# Shaping a helical minibinder against a Bro-N domain-containing protein

The target is a Bro-N domain-containing protein from the Terrabacteria group, possibly just one domain of it.

Target sequence: MRSLWNDDEQKWYFSIIDVVEILTDTDNPRRYWSDLKRKLKKEGFIQLYDFIVQLKMEASDGKKYLTDCANAEVLLRIIQTIPSQKAEPFKRWLAQVGYERLEEIENPELATQRIRETYKMKGYSDDWIEKRMRGIAVRDELTDETKHISELLC

The site spans the target's N-terminal strands, a central helical surface rich in aromatic and aliphatic side chains, and a C-terminal helical stretch mixing charged and nonpolar residues. The binder has 94 residues and meets the site with three helices.

Starting binder sequence: SEELQKELEEAKKALLSLLKAFQEEVDKKKDSPNPDEVDNTIKVFIEYLRLVKANFIKIKNENLSDEELKKAIKEIREDMKLMMIAADILRQIP

Here is the predicted structure of the unmutated complex.
């Protein structure tokens, strides 16, 4: 997968066609992307077009061609529109983050420090403890997987 | 084949480097004001890491043909590239 660093934005840009090739079984990733891009424009996702940039990237023949690229944020939006089982972890990421922000909107008192202290006394500490324990569990899981694969590679 | 074994060793080396770089980013985000975004990004990375691990287990424990080994290495490299996207997402979380 081809990528370029943008110093002005401090962001990586990735080749969209290369991502499509990884995520789908299509034998023509360029055609797939062309069709998807046209569909998104028709459906009113015009803001997405404004964030797709063309960058010169090296192809397999050694020559550089203008290639449609996006940063990680725009890629996450594009990935949502691709029916792909391999993309499911990224799709779940967006769904989970959106759900958690909706929960904060429905319970605005969780955002204020004084009200949070009150709800801690009434049992919200259990929910807070659960969120913290999930974070510890995730980091432990990463450590365990890293250790296991490092031993496997030896 | 000799070329496939060289590609496999390059993939192993790249994976170990990626794991080290990702752990460094995780450590930087220890006190992030966005703990749910951080945790969810780590989960994404782990999911693709498990697919990579499954392919390395297959390579170690099964007598793969050259065609099967070439496919497994290709899948490892593809999943590692998705792990790199997750690592870039993590780096950008405040």
């Amino acid at each position: 997968m081809r990528s370029l660093w943008n110093d002005d934005e401090q962001k990586w840009y990735f080749s969209i066609i290369d991502v499509v090739e990884i995520l789908t079984d299509t034998d023509n990733p360029r055609r797939y992307w062309s069709d998807l891009k046209r569909k998104l424009k028709k459906e009113g996702f015009i803001q997405l077009y404004d964030f797709i940039v063309q960058l010169k990237m090296e192809a397999s023949d050694g020559k550089k061609y203008l290639t449609d690229c996006a940063n990680a944020e725009v890629l996450l939006r594009i990935i949502q529109t691709i029916p792909s089982q391999k993309a499911e972890p990224f799709k779940r990421w967006l769904a989970q983050v959106g759900y958690e922000r909706l929960e904060e909107i429905e319970n605005p008192e969780l955002a204020t420090q004084r009200i949070r202290e009150t709800y801690k006394m009434k049992g919200y500490s259990d929910d807070w403890i659960e969120k913290r324990m999930r974070g510890i569990a995730v980091r432990d899981e990463l450590t365990d997987e890293t250790k296991h694969i490092s031993e496997l590679l030896c | 084949s000799e070329e496939l074994q060289k590609e496999l060793e390059e993939a192993k080396k790249a994976l170990l480097s990626l794991l080290k770089a990702f752990q460094e980013e995780v450590d930087k985000k220890k006190d992030s004001p966005n703990p749910d975004e951080v945790d969810n990004t780590i989960k994404v990375f782990i999911e693709y890491l498990r697919l990579v691990k499954a392919n390395f287990i297959k390579i170690k424990n099964e007598n793969l043909s050259d065609e099967e080994l070439k496919k497994a290495i290709k899948e490892i490299r593809e999943d590692m590239k998705l792990m790199m996207i997750a690592a870039d997402i993590l780096r950008q979380i405040p």

All structures and binding outcomes here are computational estimates, and none has been measured. Each round makes substitutions in the best binder so far, called the parent sequence, and is compared with it.

## Helix 3 and the target's N-terminal region

Round 1 makes Lys81Phe, which is predicted to boost binding. The lysine lies against target Met1 and Ile22; phenylalanine keeps both and also reaches Arg2 and Phe14. An aromatic ring probably suits this largely nonpolar patch better than a flexible, charged chain. Phe81 enters the parent sequence.

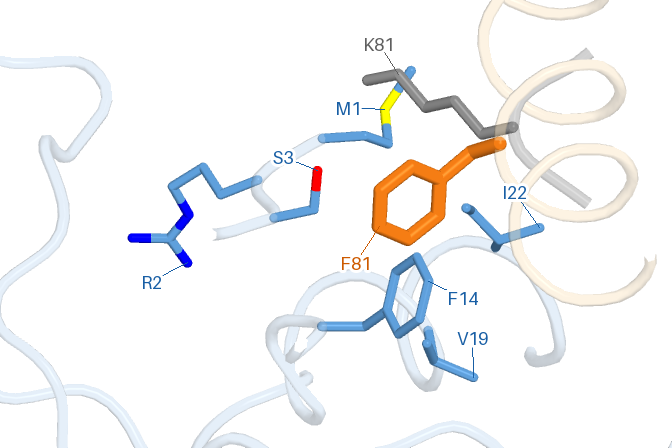
Lys81Phe near target Met1, Arg2, Phe14 and Ile22, with the old side chain gray, the new one orange and target residues blue. These views use one predicted model apiece and draw its polar contacts as dashes; a bond that most other predictions lack is treated as absent in the text.

Round 2 pairs Ile85Val with Arg91Lys and ranks worse, so neither is kept. Valine retains the contacts with target Phe14, Leu75 and Phe90 and adds Ala72. Lysine stays against target Trp5 but loses arginine's hydrogen bond to the Gln10 backbone. Either that loss or valine's smaller volume could be responsible.

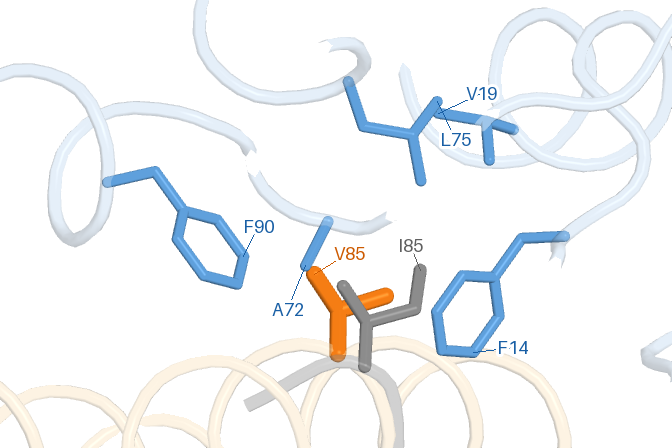
Ile85Val among target Phe14, Ala72, Leu75 and Phe90.

Round 3, Phe81Tyr, leaves predicted binding about the same. Tyrosine keeps the ring's contacts, adds target Asp18 and hydrogen bonds to the backbone of Arg2 and Ser15. Those bonds may only repay the cost of taking the hydroxyl out of water. Phe81 stays.

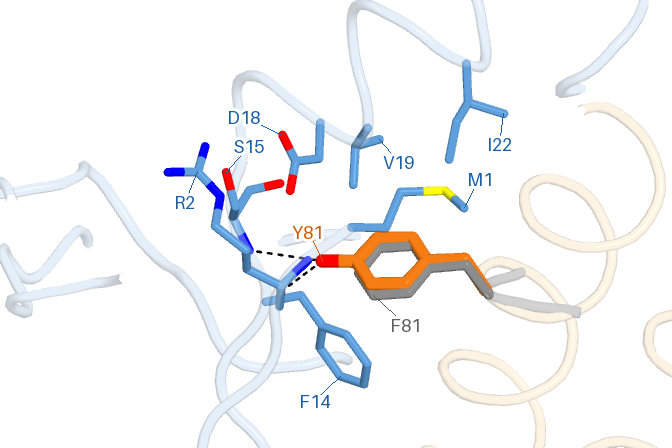
Phe81Tyr beside target Arg2, Phe14, Ser15 and Asp18.

## Helix 2 and the target's C-terminal region

Round 4 combines Lys30Glu, Lys53Arg and Ile57Glu and ranks about level with the parent sequence, which stands. Binder Glu30, in a loop, gains a salt bridge to target Arg132. Binder Arg53 keeps the bridge to target Glu145 but loses the His148 hydrogen bond and Ile149 contact, while position 57 still touches target Leu152. Gains and losses may cancel.

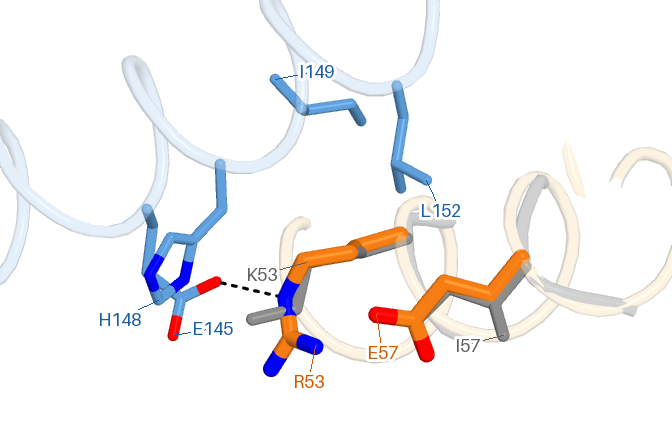
Lys53Arg and Ile57Glu facing target Glu145, His148, Ile149 and Leu152.

In round 5, Ile46Trp leaves the modelled interaction essentially unchanged and is set aside. The larger side chain stays on target Glu141 and trades Leu142 for Glu145, while binder Arg50 loses its salt bridge to target Glu141. The extra bulk seems merely to redistribute contacts.

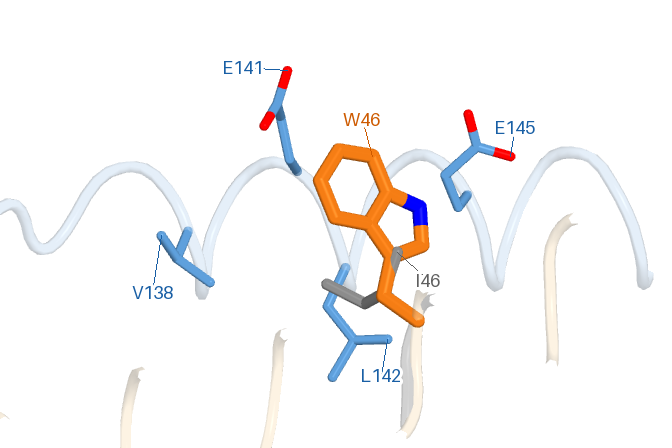
Ile46Trp near target Glu141, Leu142 and Glu145.

Round 6, Asp39Asn, ranks about the same, and Asp39 remains. Its hydrogen bond moves from the backbone of target Gly135 to that of Lys131, which also gains a salt bridge from binder Asp36. The charge at position 39 appears dispensable here.

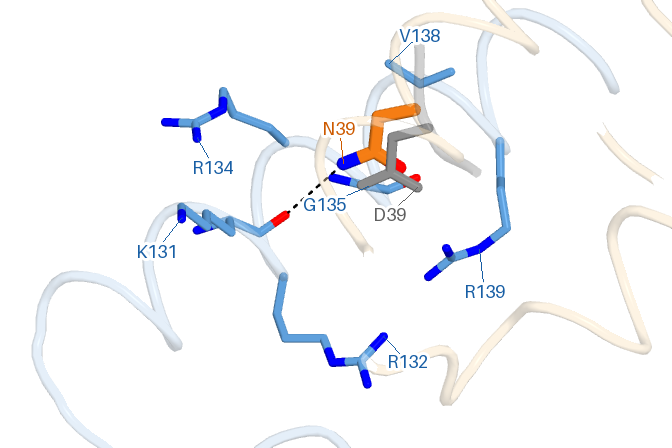
Asp39Asn near target Lys131, Gly135 and Arg139.

## Both flanks of the site

Round 7 introduces Asp39Leu, Asp88Phe and Arg91Gln, together predicted to diminish binding sharply. Leucine exchanges a hydrogen bond for contact with target Gly135 and Val138. Phenylalanine keeps target Trp12 and Phe14 but loses Ala72, and glutamine gives up target Trp5 and the Gln10 backbone bond. Lost polar anchors may explain the drop, though no single substitution can be blamed. All are discarded.

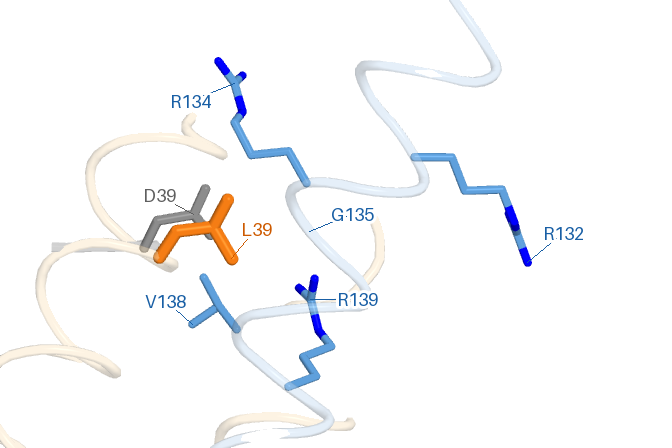
Asp39Leu beside target Gly135, Val138 and Arg139.

With Phe81Met in round 8, the modelled interaction gets weaker. Methionine still meets target Met1, Phe14 and Ile22 but swaps Arg2 for Asp18. Since phenylalanine and tyrosine rank alike, above lysine and methionine, the patch seems to favor a flat, rigid ring. Phe81 is retained.

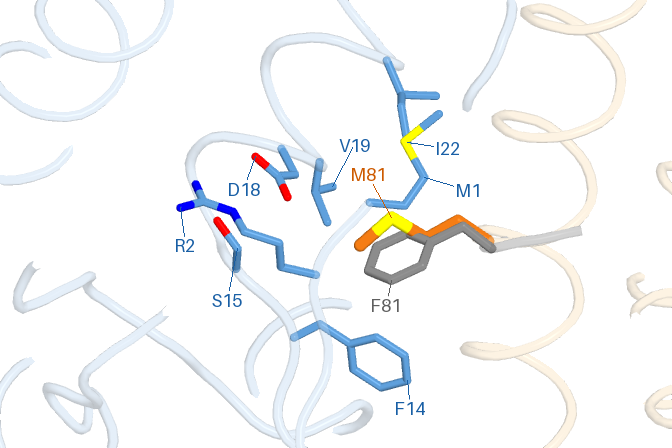
Phe81Met among target Met1, Arg2, Phe14, Asp18 and Ile22.

Round 9 makes Leu15Met, Phe56Met and Ile89Trp, with little change in predicted binding. Binder position 15 moves from target Ile149 to Leu153, and position 56 loses target Leu152. Tryptophan keeps target Leu76 while exchanging Ala72 and Phe90 for Glu73 and Trp93. These look like roughly even trades, and none is carried forward.

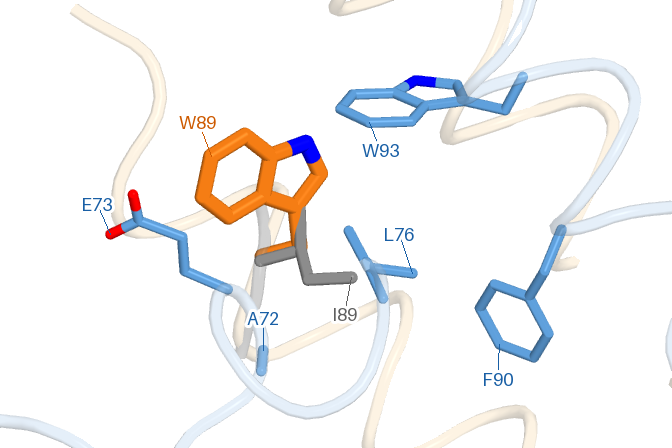
Ile89Trp near target Glu73, Leu76, Phe90 and Trp93.

Round 10, with Lys30Tyr, Leu82Gln and Arg91Lys, is predicted to destabilize the complex. The binder shifts, and its Tyr30 meets target Arg132. Binder Leu82 had nestled among target Ile22, Leu23, Lys86 and Phe90, but neither Gln82 nor Lys91 holds a consistent contact. A polar amide plausibly suits that nonpolar pocket poorly, although its effect is not isolated. The parent sequence stands.

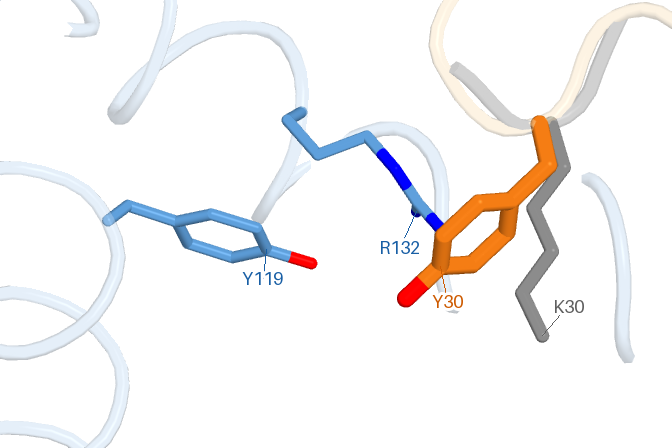
Lys30Tyr near target Tyr119 and Arg132, with the old binder laid onto the new pose.

## The central surface and its neighbors

Round 11 pairs Asn40Gln with Arg50Lys, and the modelled interaction gets stronger. Glutamine touches the same target residues as asparagine: Trp93, Gln96 and Val97. Lysine keeps the salt bridge to target Glu141 and still touches Glu145, without arginine's bridge to it. These contacts do not explain the gain. Both substitutions join the parent sequence.

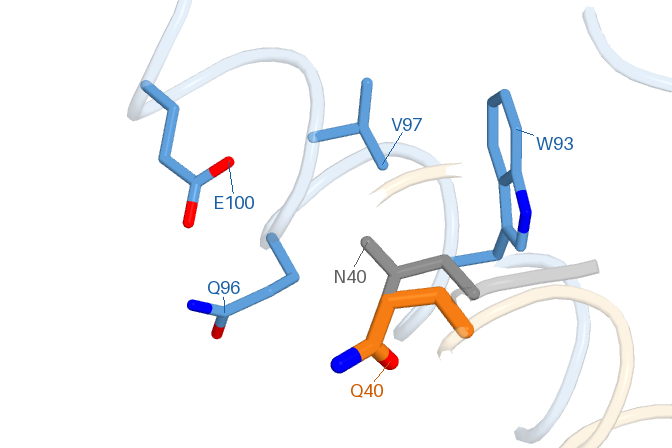
Asn40Gln facing target Trp93, Gln96, Val97 and Glu100.

Round 12 combines Lys43Trp, Leu82Ile and Arg91Tyr and ranks far worse, so the set is dropped. In the parent sequence, these positions engage target Val138, the pocket around Ile22 and Phe90, and the strands at Trp5 and Gln10, respectively. The variant cannot be placed reliably on the target, leaving the cause unresolved.

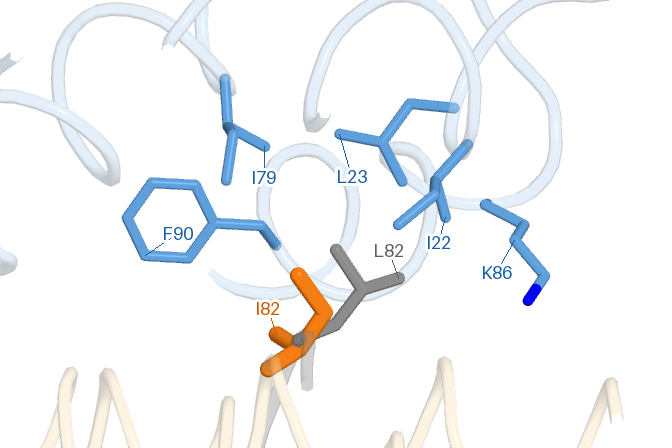
Leu82Ile with target Ile22, Leu23, Lys86 and Phe90.

In round 13, Glu37Tyr and Val44Phe are predicted to destabilize the complex greatly. Tyrosine replaces the salt bridge to target Arg101 with a hydrogen bond and loses Trp93. Phenylalanine meets target Pro89, Phe90 and Trp93 as valine does, but binder Ile89 loses touch with target Phe90. Crowding, the lost charge pair or both may be responsible. Neither substitution is kept.

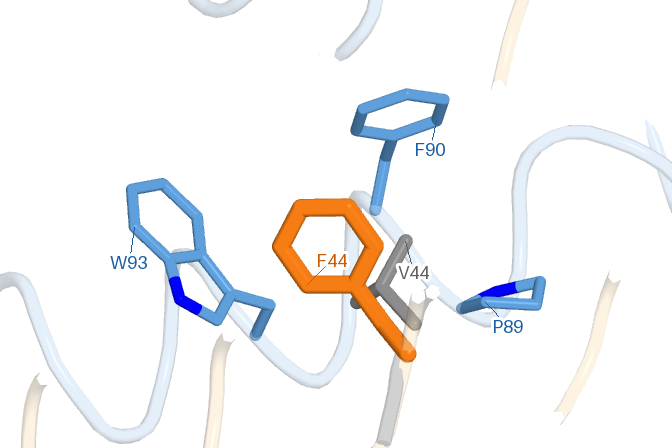
Val44Phe against target Pro89, Phe90 and Trp93.

## Along helices 2 and 3

Round 14 makes Lys53His, Lys60Tyr and Asp88Glu, which are predicted to stabilize the complex. Histidine hydrogen bonds to target Glu145 in place of a salt bridge and stays against His148 and Ile149. Tyrosine extends the contact with target Leu152 to Leu153. Glutamate, one carbon longer than aspartate, keeps its neighbors and gains a hydrogen bond to the target's Trp12 backbone. Any of these could contribute, and all enter the parent sequence.

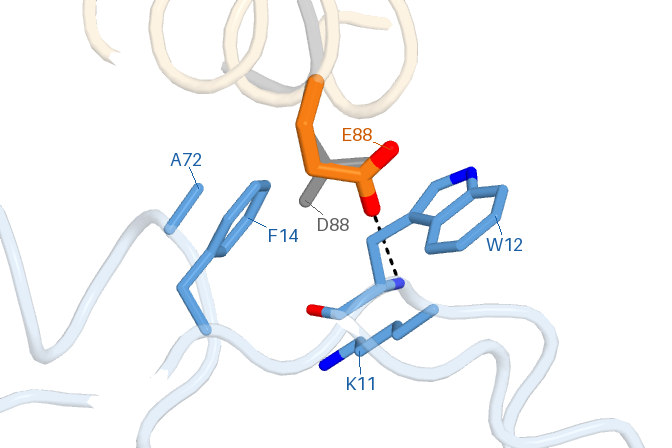
Asp88Glu beside target Lys11, Trp12, Phe14 and Ala72.

## Nonpolar positions on helices 1 and 2

With Leu19Ala and Val44Asp in round 15, the modelled interaction gets much weaker, and both are discarded. Alanine scarcely reaches target Thr146, where leucine rested. Aspartate keeps target Phe90 but loses Pro89 and Trp93. Placing a charge on this nonpolar surface is probably costly, though the shortened side chain at position 19 may also matter.

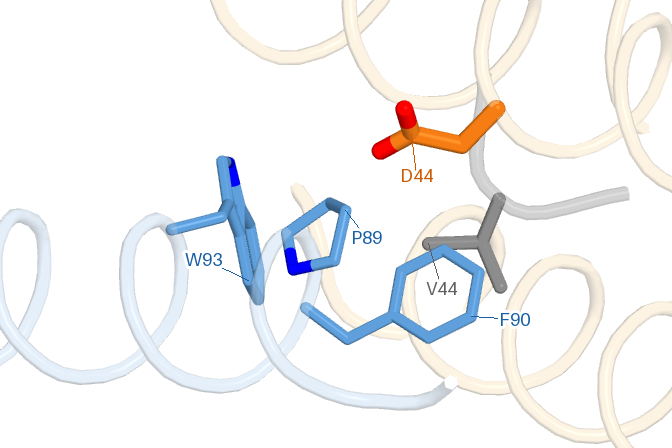
Val44Asp near target Pro89, Phe90 and Trp93.

Round 16, Ile46Tyr, ranks about the same, so Ile46 stays. Tyrosine adds target Glu145 to the contacts with Glu141 and Leu142, but binder Glu47 and Lys50 lose their salt bridges to target Arg92 and Glu141. As with tryptophan, a larger ring seems to gain contact at its neighbors' expense.

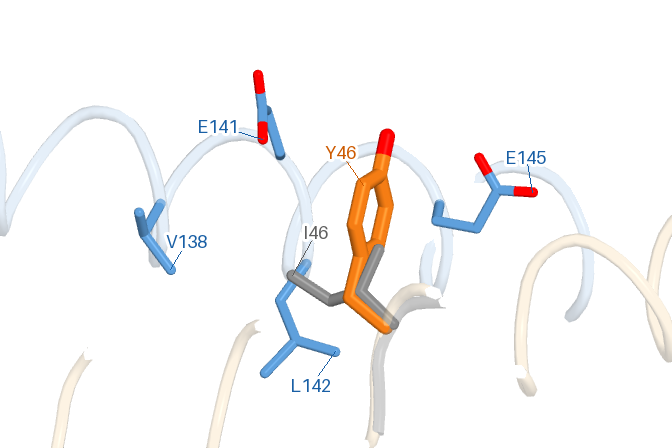
Ile46Tyr beside target Val138, Glu141, Leu142 and Glu145.

## The whole interface

The best design comes from round 14 and carries Asn40Gln, Arg50Lys, Lys53His, Lys60Tyr, Lys81Phe and Asp88Glu. It ranks far better than the start, with a confidently predicted interface.

Final binder sequence: SEELQKELEEAKKALLSLLKAFQEEVDKKKDSPNPDEVDQTIKVFIEYLKLVHANFIKIYNENLSDEELKKAIKEIREDMFLMMIAAEILRQIP

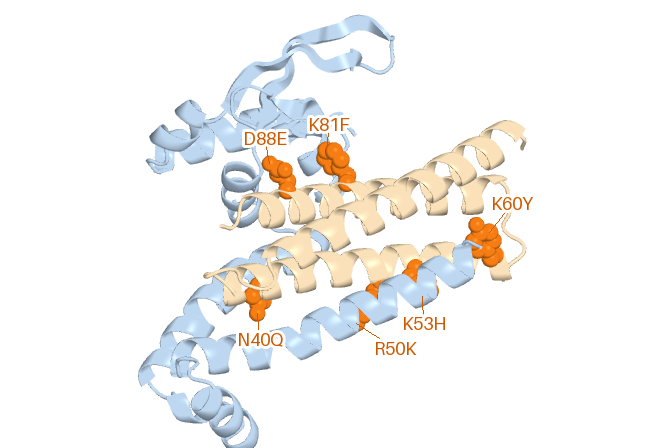
The final complex, with the target pale blue, the binder pale orange and side chains that differ from the start as orange spheres.

On binder helix 3, the predictions favor an aromatic ring at position 81, the only gain traced to a single substitution. Combined substitutions also suggest keeping nonpolar Leu82 and Ile85, along with Glu88 and Arg91, which hydrogen bond to the backbone of the target's strands.

On binder helix 2, again from combined substitutions, they favor compact, nonpolar Val44 on the target's Pro89, Phe90 and Trp93, and acidic Glu37 opposite target Arg101. Binder Gln40 and Lys50 are favored as a pair, and His53 and Tyr60 together with Glu88.

The predictions argue against methionine or lysine at binder position 81. They also disfavor combinations that put bulk or negative charge at 44, shorten Leu19, or replace Glu37, Leu82 or Arg91. Larger rings at 46 and extra hydrogen bonds at 81 bring no predicted benefit.